How does a small protein settle against helices where long, positively charged lysines and arginines stand among alanines, serines and nonpolar side chains? That is the problem posed by this site on a four helix bundle protein from Mangrovibacterium.

Here is the target: MTTPDQINFRNEMKIRLRTFVLDLLKMTEQIPYSQESKTLKAQLIRSGSSVYANYRAACRARSRNEFFAKLSIVVEEADETEMWLDLLILSEISNNDQTKRLHNESLEILKIMATARKNSN

And here is the starting minibinder, 77 residues long: MKLPPFNSAQRAELKRILRAQRRFERSDDDDDDDADDLDDALARIAMPFVSVLRFFVELMWEDDDAFDAVLAELERE

Co-folded model of the target and the binder:
């Protein structure tokens, strides 16, 4: 049974992930078009929104096994999101403070989700 | 939460992602096909349908009644 502390944590994470996705949309909107930037933007937006959508599904899980399986997908998408942000910075396609802040946030989200998955096992 | 005045393409994509999300939420823990369908739906809207993605993100914050009401409206079309 989910405890009050777990409910509060999950609600805070949902808010954090929603904010993260909306900030990704705002940041990518500012990147000038090129074939390279188009691909990186599309992949980042997909993977970042997948973290949020899959996390919400994981929170509705009816068993520990279901939660672990769905949270494993969240971890995979968070890892990919970190990679796309890293590539934007390293390629200098987007290397401003906003992008660096979102990259740091993606690292924190990845760590949190990996810990949550480990604790659900 | 009210459905914005989306055109037919936007409504089709919104219906697709809402169906994919609900199906994945209801799936058993080993159903990789439902996870792939959600991923595909998000990939389709990531660039050409940002307004649909933004609405989806906000709708998912709402309760199930709001989500299901929007989906029911789209299903009637």
């Amino acid at each position: 049974m989910t405890t009050p502390d777990q409910i509060n944590f999950r609600n805070e994470m949902k808010i954090r992930l929603r904010t993260f996705v909306l900030d990704l949309l705002k940041m990518t909107e500012q990147i000038p078009y090129s074939q390279e930037s188009k691909t990186l933007k599309a992949q980042l937006i997909r993977s970042g929104s997948s973290v949020y959508a899959n996390y919400r599904a994981a929170c509705r899980a009816r068993s520990r096994n279901e939660f672990f399986a769905k949270l494993s997908i969240v971890v995979e998408e968070a890892d990919e999101t970190e990679m796309w942000l890293d590539l934007l910075i390293l390629s200098e396609i987007s290397n401003n403070d906003q992008t660096k802040r979102l990259h740091n946030e993606s690292l924190e989200i990845l760590k949190i989700m990996a810990t949550a998955r480990k604790n659900s096992n | 939460m009210k459905l914005p005045p989306f055109n037919s393409a936007q409504r089709a994509e919104l219906k697709r992602i809402l169906r994919a999300q609900r199906r994945f939420e209801r799936s058993d823990d080993d159903d990789d096909d439902d996870a792939d369908d959600l991923d595909d739906a998000l990939a389709r809207i990531a660039m050409p349908f940002v307004s649909v993605l933004r609405f989806f993100v906000e709708l998912m914050w709402e309760d199930d009644d709001a989500f299901d009401a929007v989906l029911a409206e789209l299903e009637r079309e």

Every structure and binding effect we discuss is computed rather than measured. Each mutant carries one edit to the binder and is compared with the template, the best design so far.

We begin with A43R, in the binder's second helix, where alanine rests against target R46. The mutant is inferior by the score. The arginine hydrogen-bonds to target Q43 but brings its positive charge close to R46, and binder D39 stops packing there. Crowding and repulsion probably outweigh the new bond.

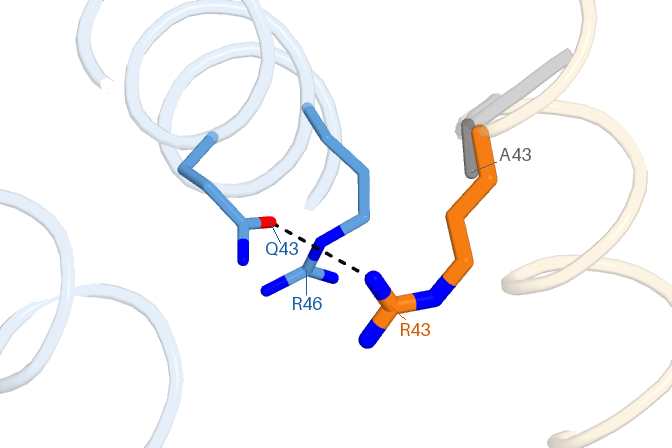
A43R beside target Q43 and R46, with the old side chain gray, the new one orange and target residues blue. In every panel, a dashed line is a polar contact in that particular model; the text goes by what most predictions agree on, which may be fewer bonds.

In the first helix, E25K replaces a glutamate that touches target A57, forms a salt bridge with R60 and hydrogen-bonds through its backbone to K70. The predicted loss is large. No reliable bound arrangement emerges, plausibly because attraction to target R60 has become repulsion.

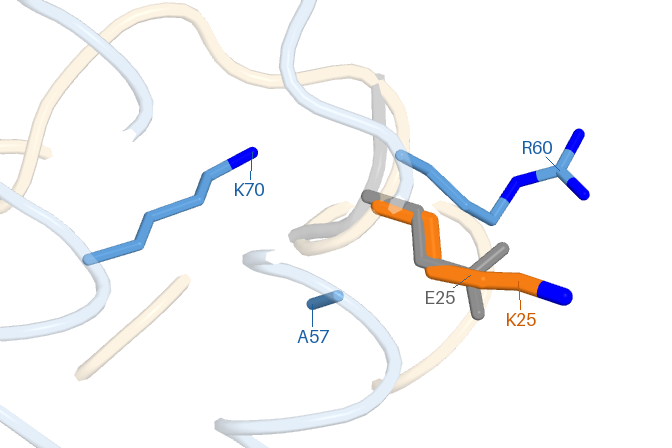
E25K with target A57, R60 and K70.

A46I changes a second-helix alanine lying against target I45 and R46. This is expected to hurt badly. The binder cannot be placed with confidence, so we can only infer that a branched side chain needs more room than is available.

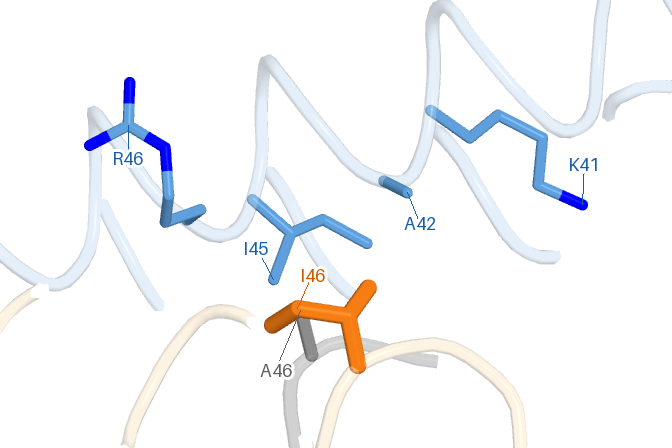
A46I with target K41, A42, I45 and R46.

On the third helix, E58Q neutralizes the glutamate that pairs with target R18. The edit is predicted to impair binding. Glutamine finds no lasting partner, and the backbone bond from binder V57 to target Y52 disappears. Since the size is nearly unchanged, the missing charge is the likely cause.

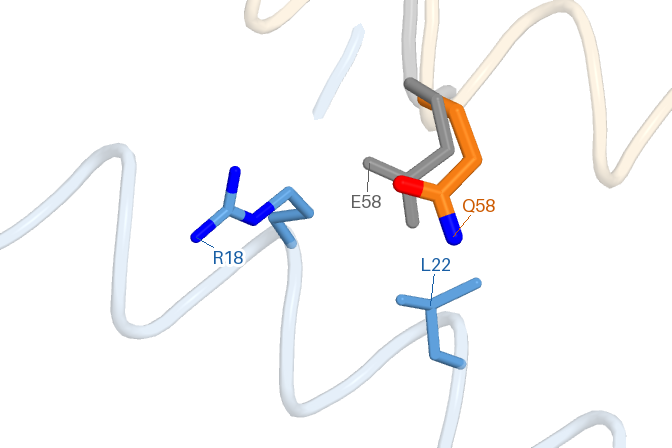
E58Q with target R18 and L22.

Now consider Q21R. This first-helix glutamine leans on target A53 and hydrogen-bonds to its backbone. We get a predicted loss. Arginine gives up those contacts and sits near target R56 and R60, while binder F56 also leaves target A53. A well-placed hydrogen bond seems to have been traded for repulsion.

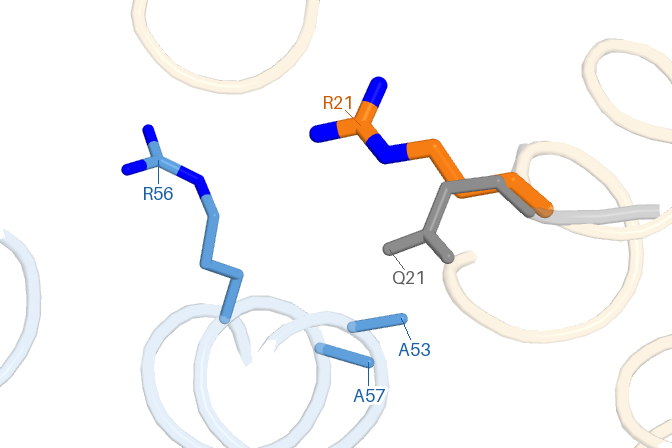
Q21R with target A53, R56 and A57.

E58T returns to the glutamate that forms a salt bridge with target R18. By the score, this mutant is inferior. The short, neutral threonine only grazes R18, and a new salt bridge from binder D28 to target R62 does not compensate. Both replacements at binder position 58 suggest that its negative charge matters.

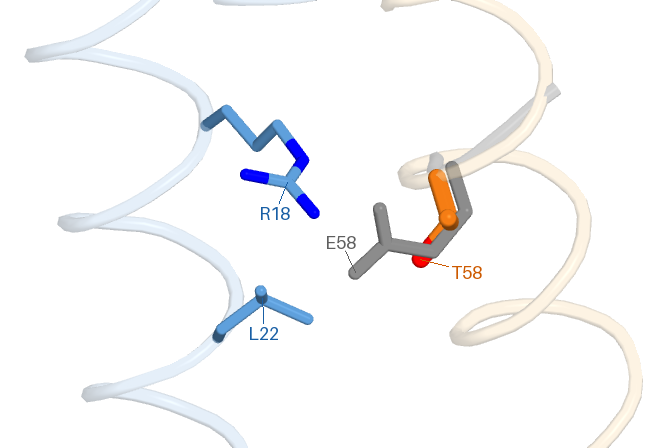
E58T with target R18 and L22.

A46F puts an aromatic ring where alanine meets target I45 and R46. The result is a large predicted loss, with no dependable model of the complex. Isoleucine and phenylalanine differ in shape but both add bulk, so the helices probably approach too closely here for either.

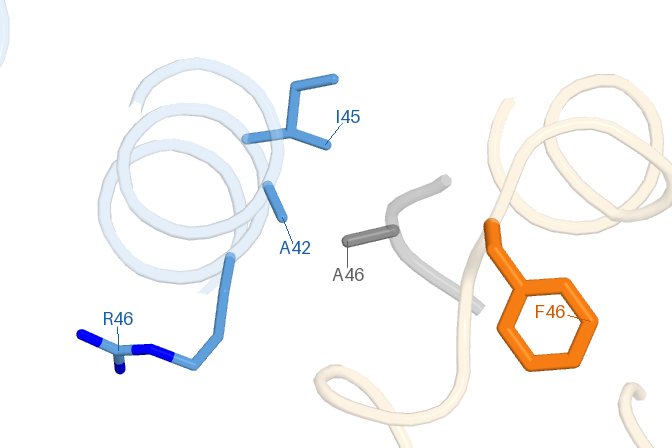
A46F laid onto the template's pose, with target A42, I45 and R46.

In the loop after the binder's first helix, S27R replaces a serine whose backbone hydrogen-bonds to target R62 and K70. Predicted binding is essentially unchanged, and we keep the template. Arginine retains only the bond to K70. Because this position interacts through its backbone, its side chain may matter little.

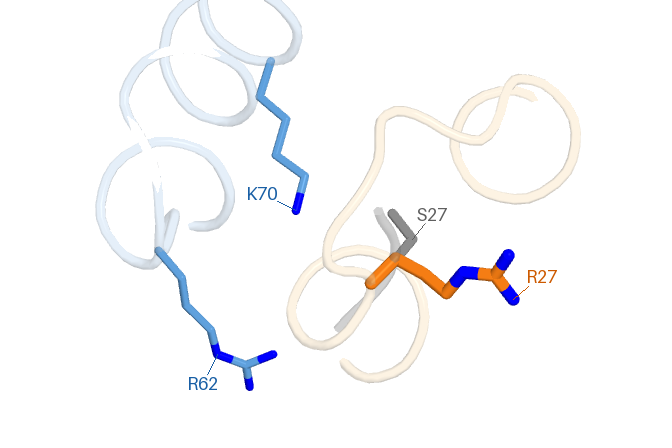
S27R with target R62 and K70.

R54F alters a third-helix arginine that just brushes target L22 and L25. It is predicted to impair binding severely. No trustworthy placement is found, and those faint original contacts do not explain why. Nearby leucines, it seems, are no guarantee that a ring will fit.

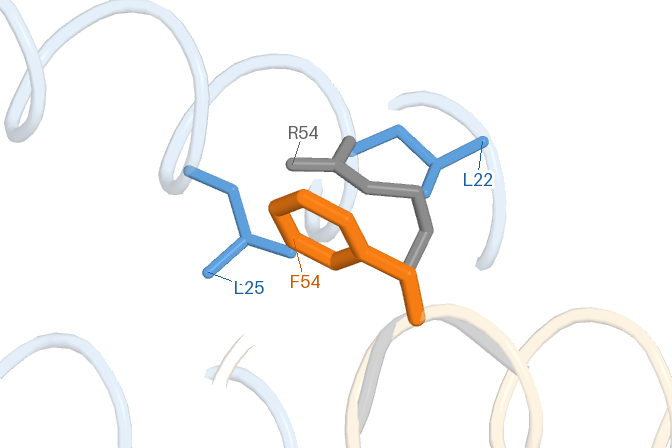
R54F laid onto the template's pose, with target L22 and L25.

With A43V, we revisit the alanine against target R46. The edit is expected to hurt. Valine still touches R46, but binder D39 loses its packing on that residue, just as with A43R. Valine is uncharged, so extra bulk disturbing a neighbor is the likelier common explanation.

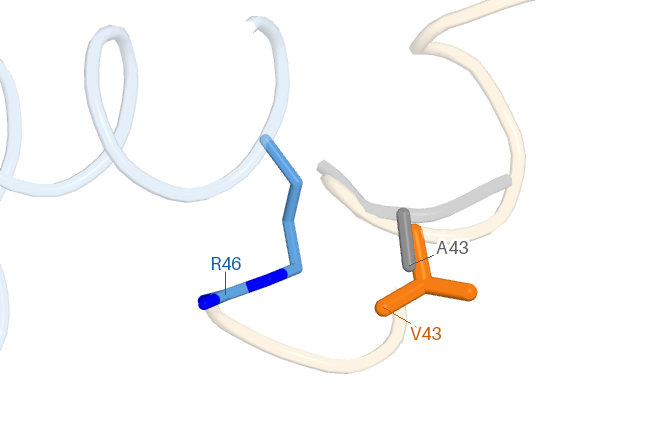
A43V with target R46.

D28P replaces a loop aspartate that makes only glancing contact with target R62. This mutant is superior by the score and becomes the template. Proline itself hardly reaches target R62 and E66, but its surroundings shift. Binder D30 now meets target A69, while binder F24 releases target N54 and binder D29 stops packing against target N65 and E66. Proline may restrict the loop to a useful shape, though the contacts alone do not settle the matter.

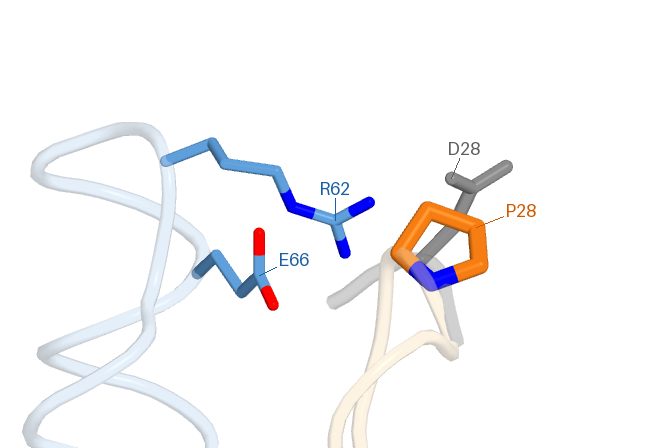
D28P with target R62 and E66.

Back in the third helix, M60L changes a methionine nestled against target Y52, A53 and R56, its backbone bonded to R56. Here we have a predicted gain, and the edit joins D28P in the template. Leucine keeps all those contacts, and the backbone of binder E62 gains a hydrogen bond to target R56. Perhaps the less flexible leucine fills the same space while giving up less freedom.

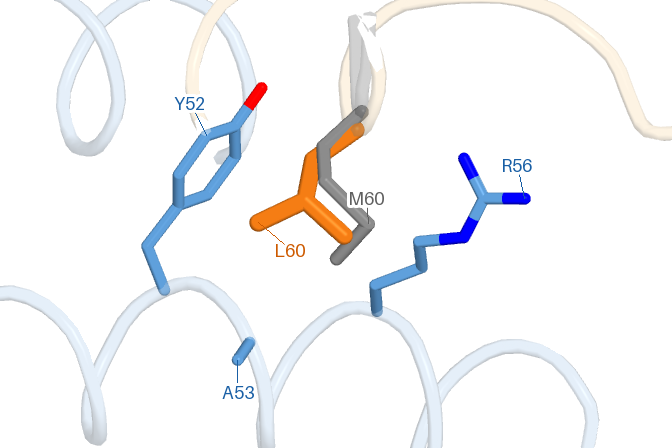
M60L with target Y52, A53 and R56.

F24L swaps out a first-helix ring that spans target A57, K70 and I73. The score is about level, so the template stands. Leucine keeps the backbone bond to K70 but packs only against A57. Meanwhile, binder L38 reaches target A53, and binder R22 moves away from the like charge of target R60, which may offset the lost packing.

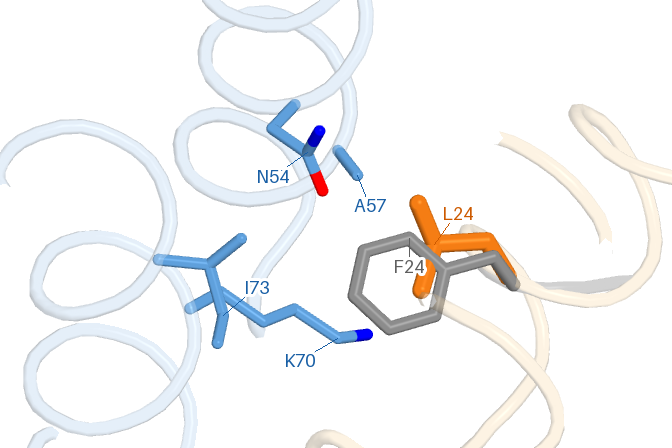
F24L with target N54, A57, K70 and I73.

D30A trims the loop aspartate that now lies on target A69 and I73. The edit is predicted to improve binding, and we carry it forward. Alanine sits against target A69 and K70. A methyl group probably suits this patch of hydrocarbon better than a carboxylate, which is costly to strip of water.

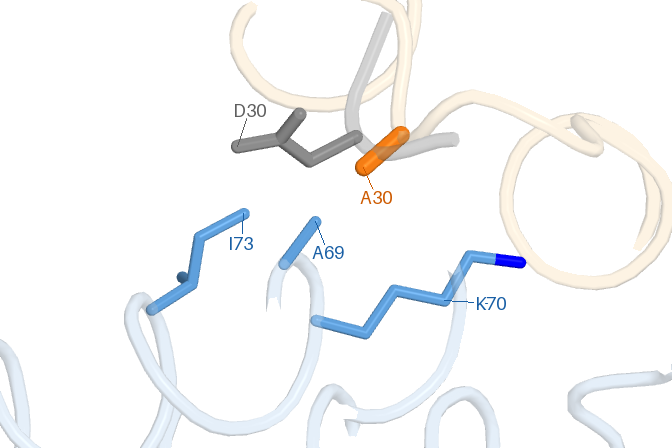
D30A with target A69, K70 and I73.

In the loop after the binder's second helix, M47S shortens a methionine that covers target K41 and A42. This mutant is far inferior by the score. Its position on the target becomes uncertain, possibly because a small polar side chain cannot supply methionine's nonpolar reach.

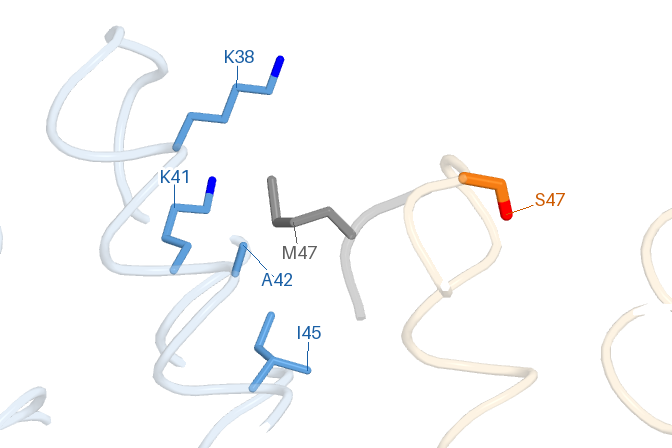
M47S laid onto the template's pose, with target K38, K41, A42 and I45.

M47E puts glutamate in place of that same methionine against target K41 and A42. The outcome is a predicted loss, though a smaller one than with serine. Glutamate touches target K38 and A42, and farther away, binder E25, E62 and F67 each lose a contact with target R56. Its length may preserve some packing, but a charged tip seems a poor substitute for a nonpolar one.

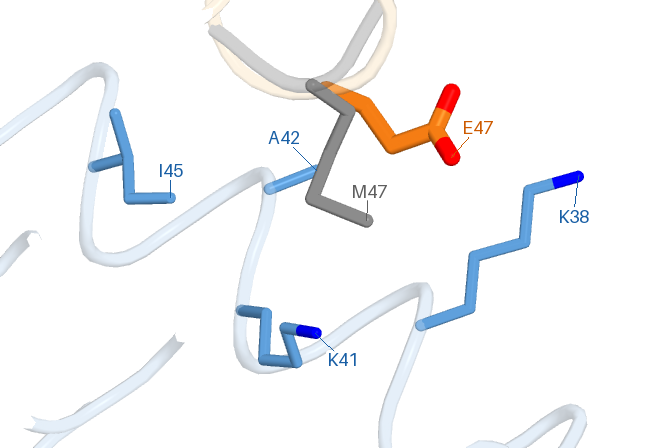
M47E with target K38, K41, A42 and I45.

L42I moves the branch point of a second-helix leucine resting on target S49 and S50. It is expected neither to help nor to hurt, and is not kept. Isoleucine holds both contacts and adds target R46, while binder D39 gains a hydrogen bond to target S50. Either isomer appears to cover these small residues adequately.

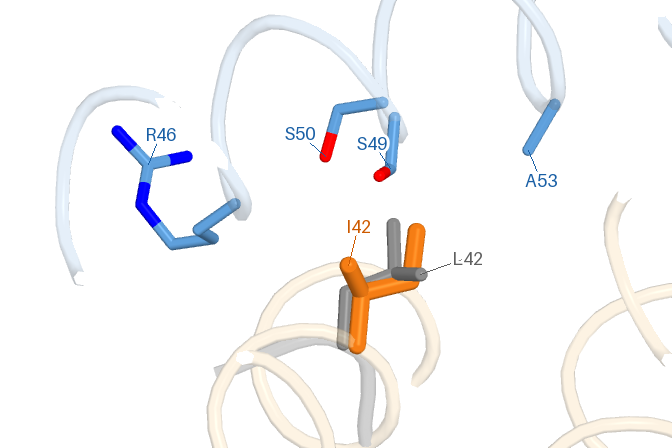
L42I with target R46, S49, S50 and A53.

The best design, then, is D28P+M60L+D30A. It is far superior to the starting design by the score, and its interface is predicted with confidence.

Here is its sequence: MKLPPFNSAQRAELKRILRAQRRFERSPDADDDDADDLDDALARIAMPFVSVLRFFVELLWEDDDAFDAVLAELERE

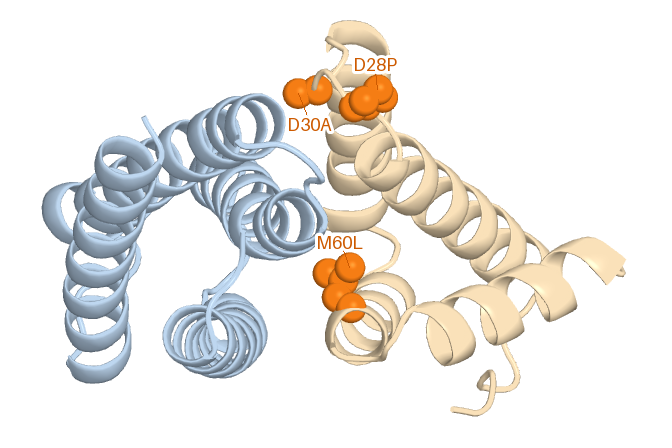
The final complex, with the target pale blue, the binder pale orange and the side chains of D28P+M60L+D30A as orange spheres.

So what does this target want? The predictions favor acidic side chains facing its arginines: binder E25 and D64 at target R56 and R60, binder E58 at target R18, and binder D39 at target R46. Of these, only E25 and E58 are tested by edits. Binder Q21 adds a neutral hydrogen bond to the backbone of target A53.

Among those polar contacts, the predictions favor nonpolar side chains of fitting size. That means leucine at binder position 60 against target Y52, A53 and R56, methionine at binder 47 over target K41 and A42, and small alanines at binder 43 and 46 beside target R46. Binder positions 24 and 42 each tolerate another hydrophobic residue, and the binder's acidic loop fares better with proline at 28 and alanine at 30.

What they advise against in the binder is positive charge at 21 or 25, added bulk at 43 or 46, a polar replacement at 47, phenylalanine at 54, and loss of the negative charge at 58.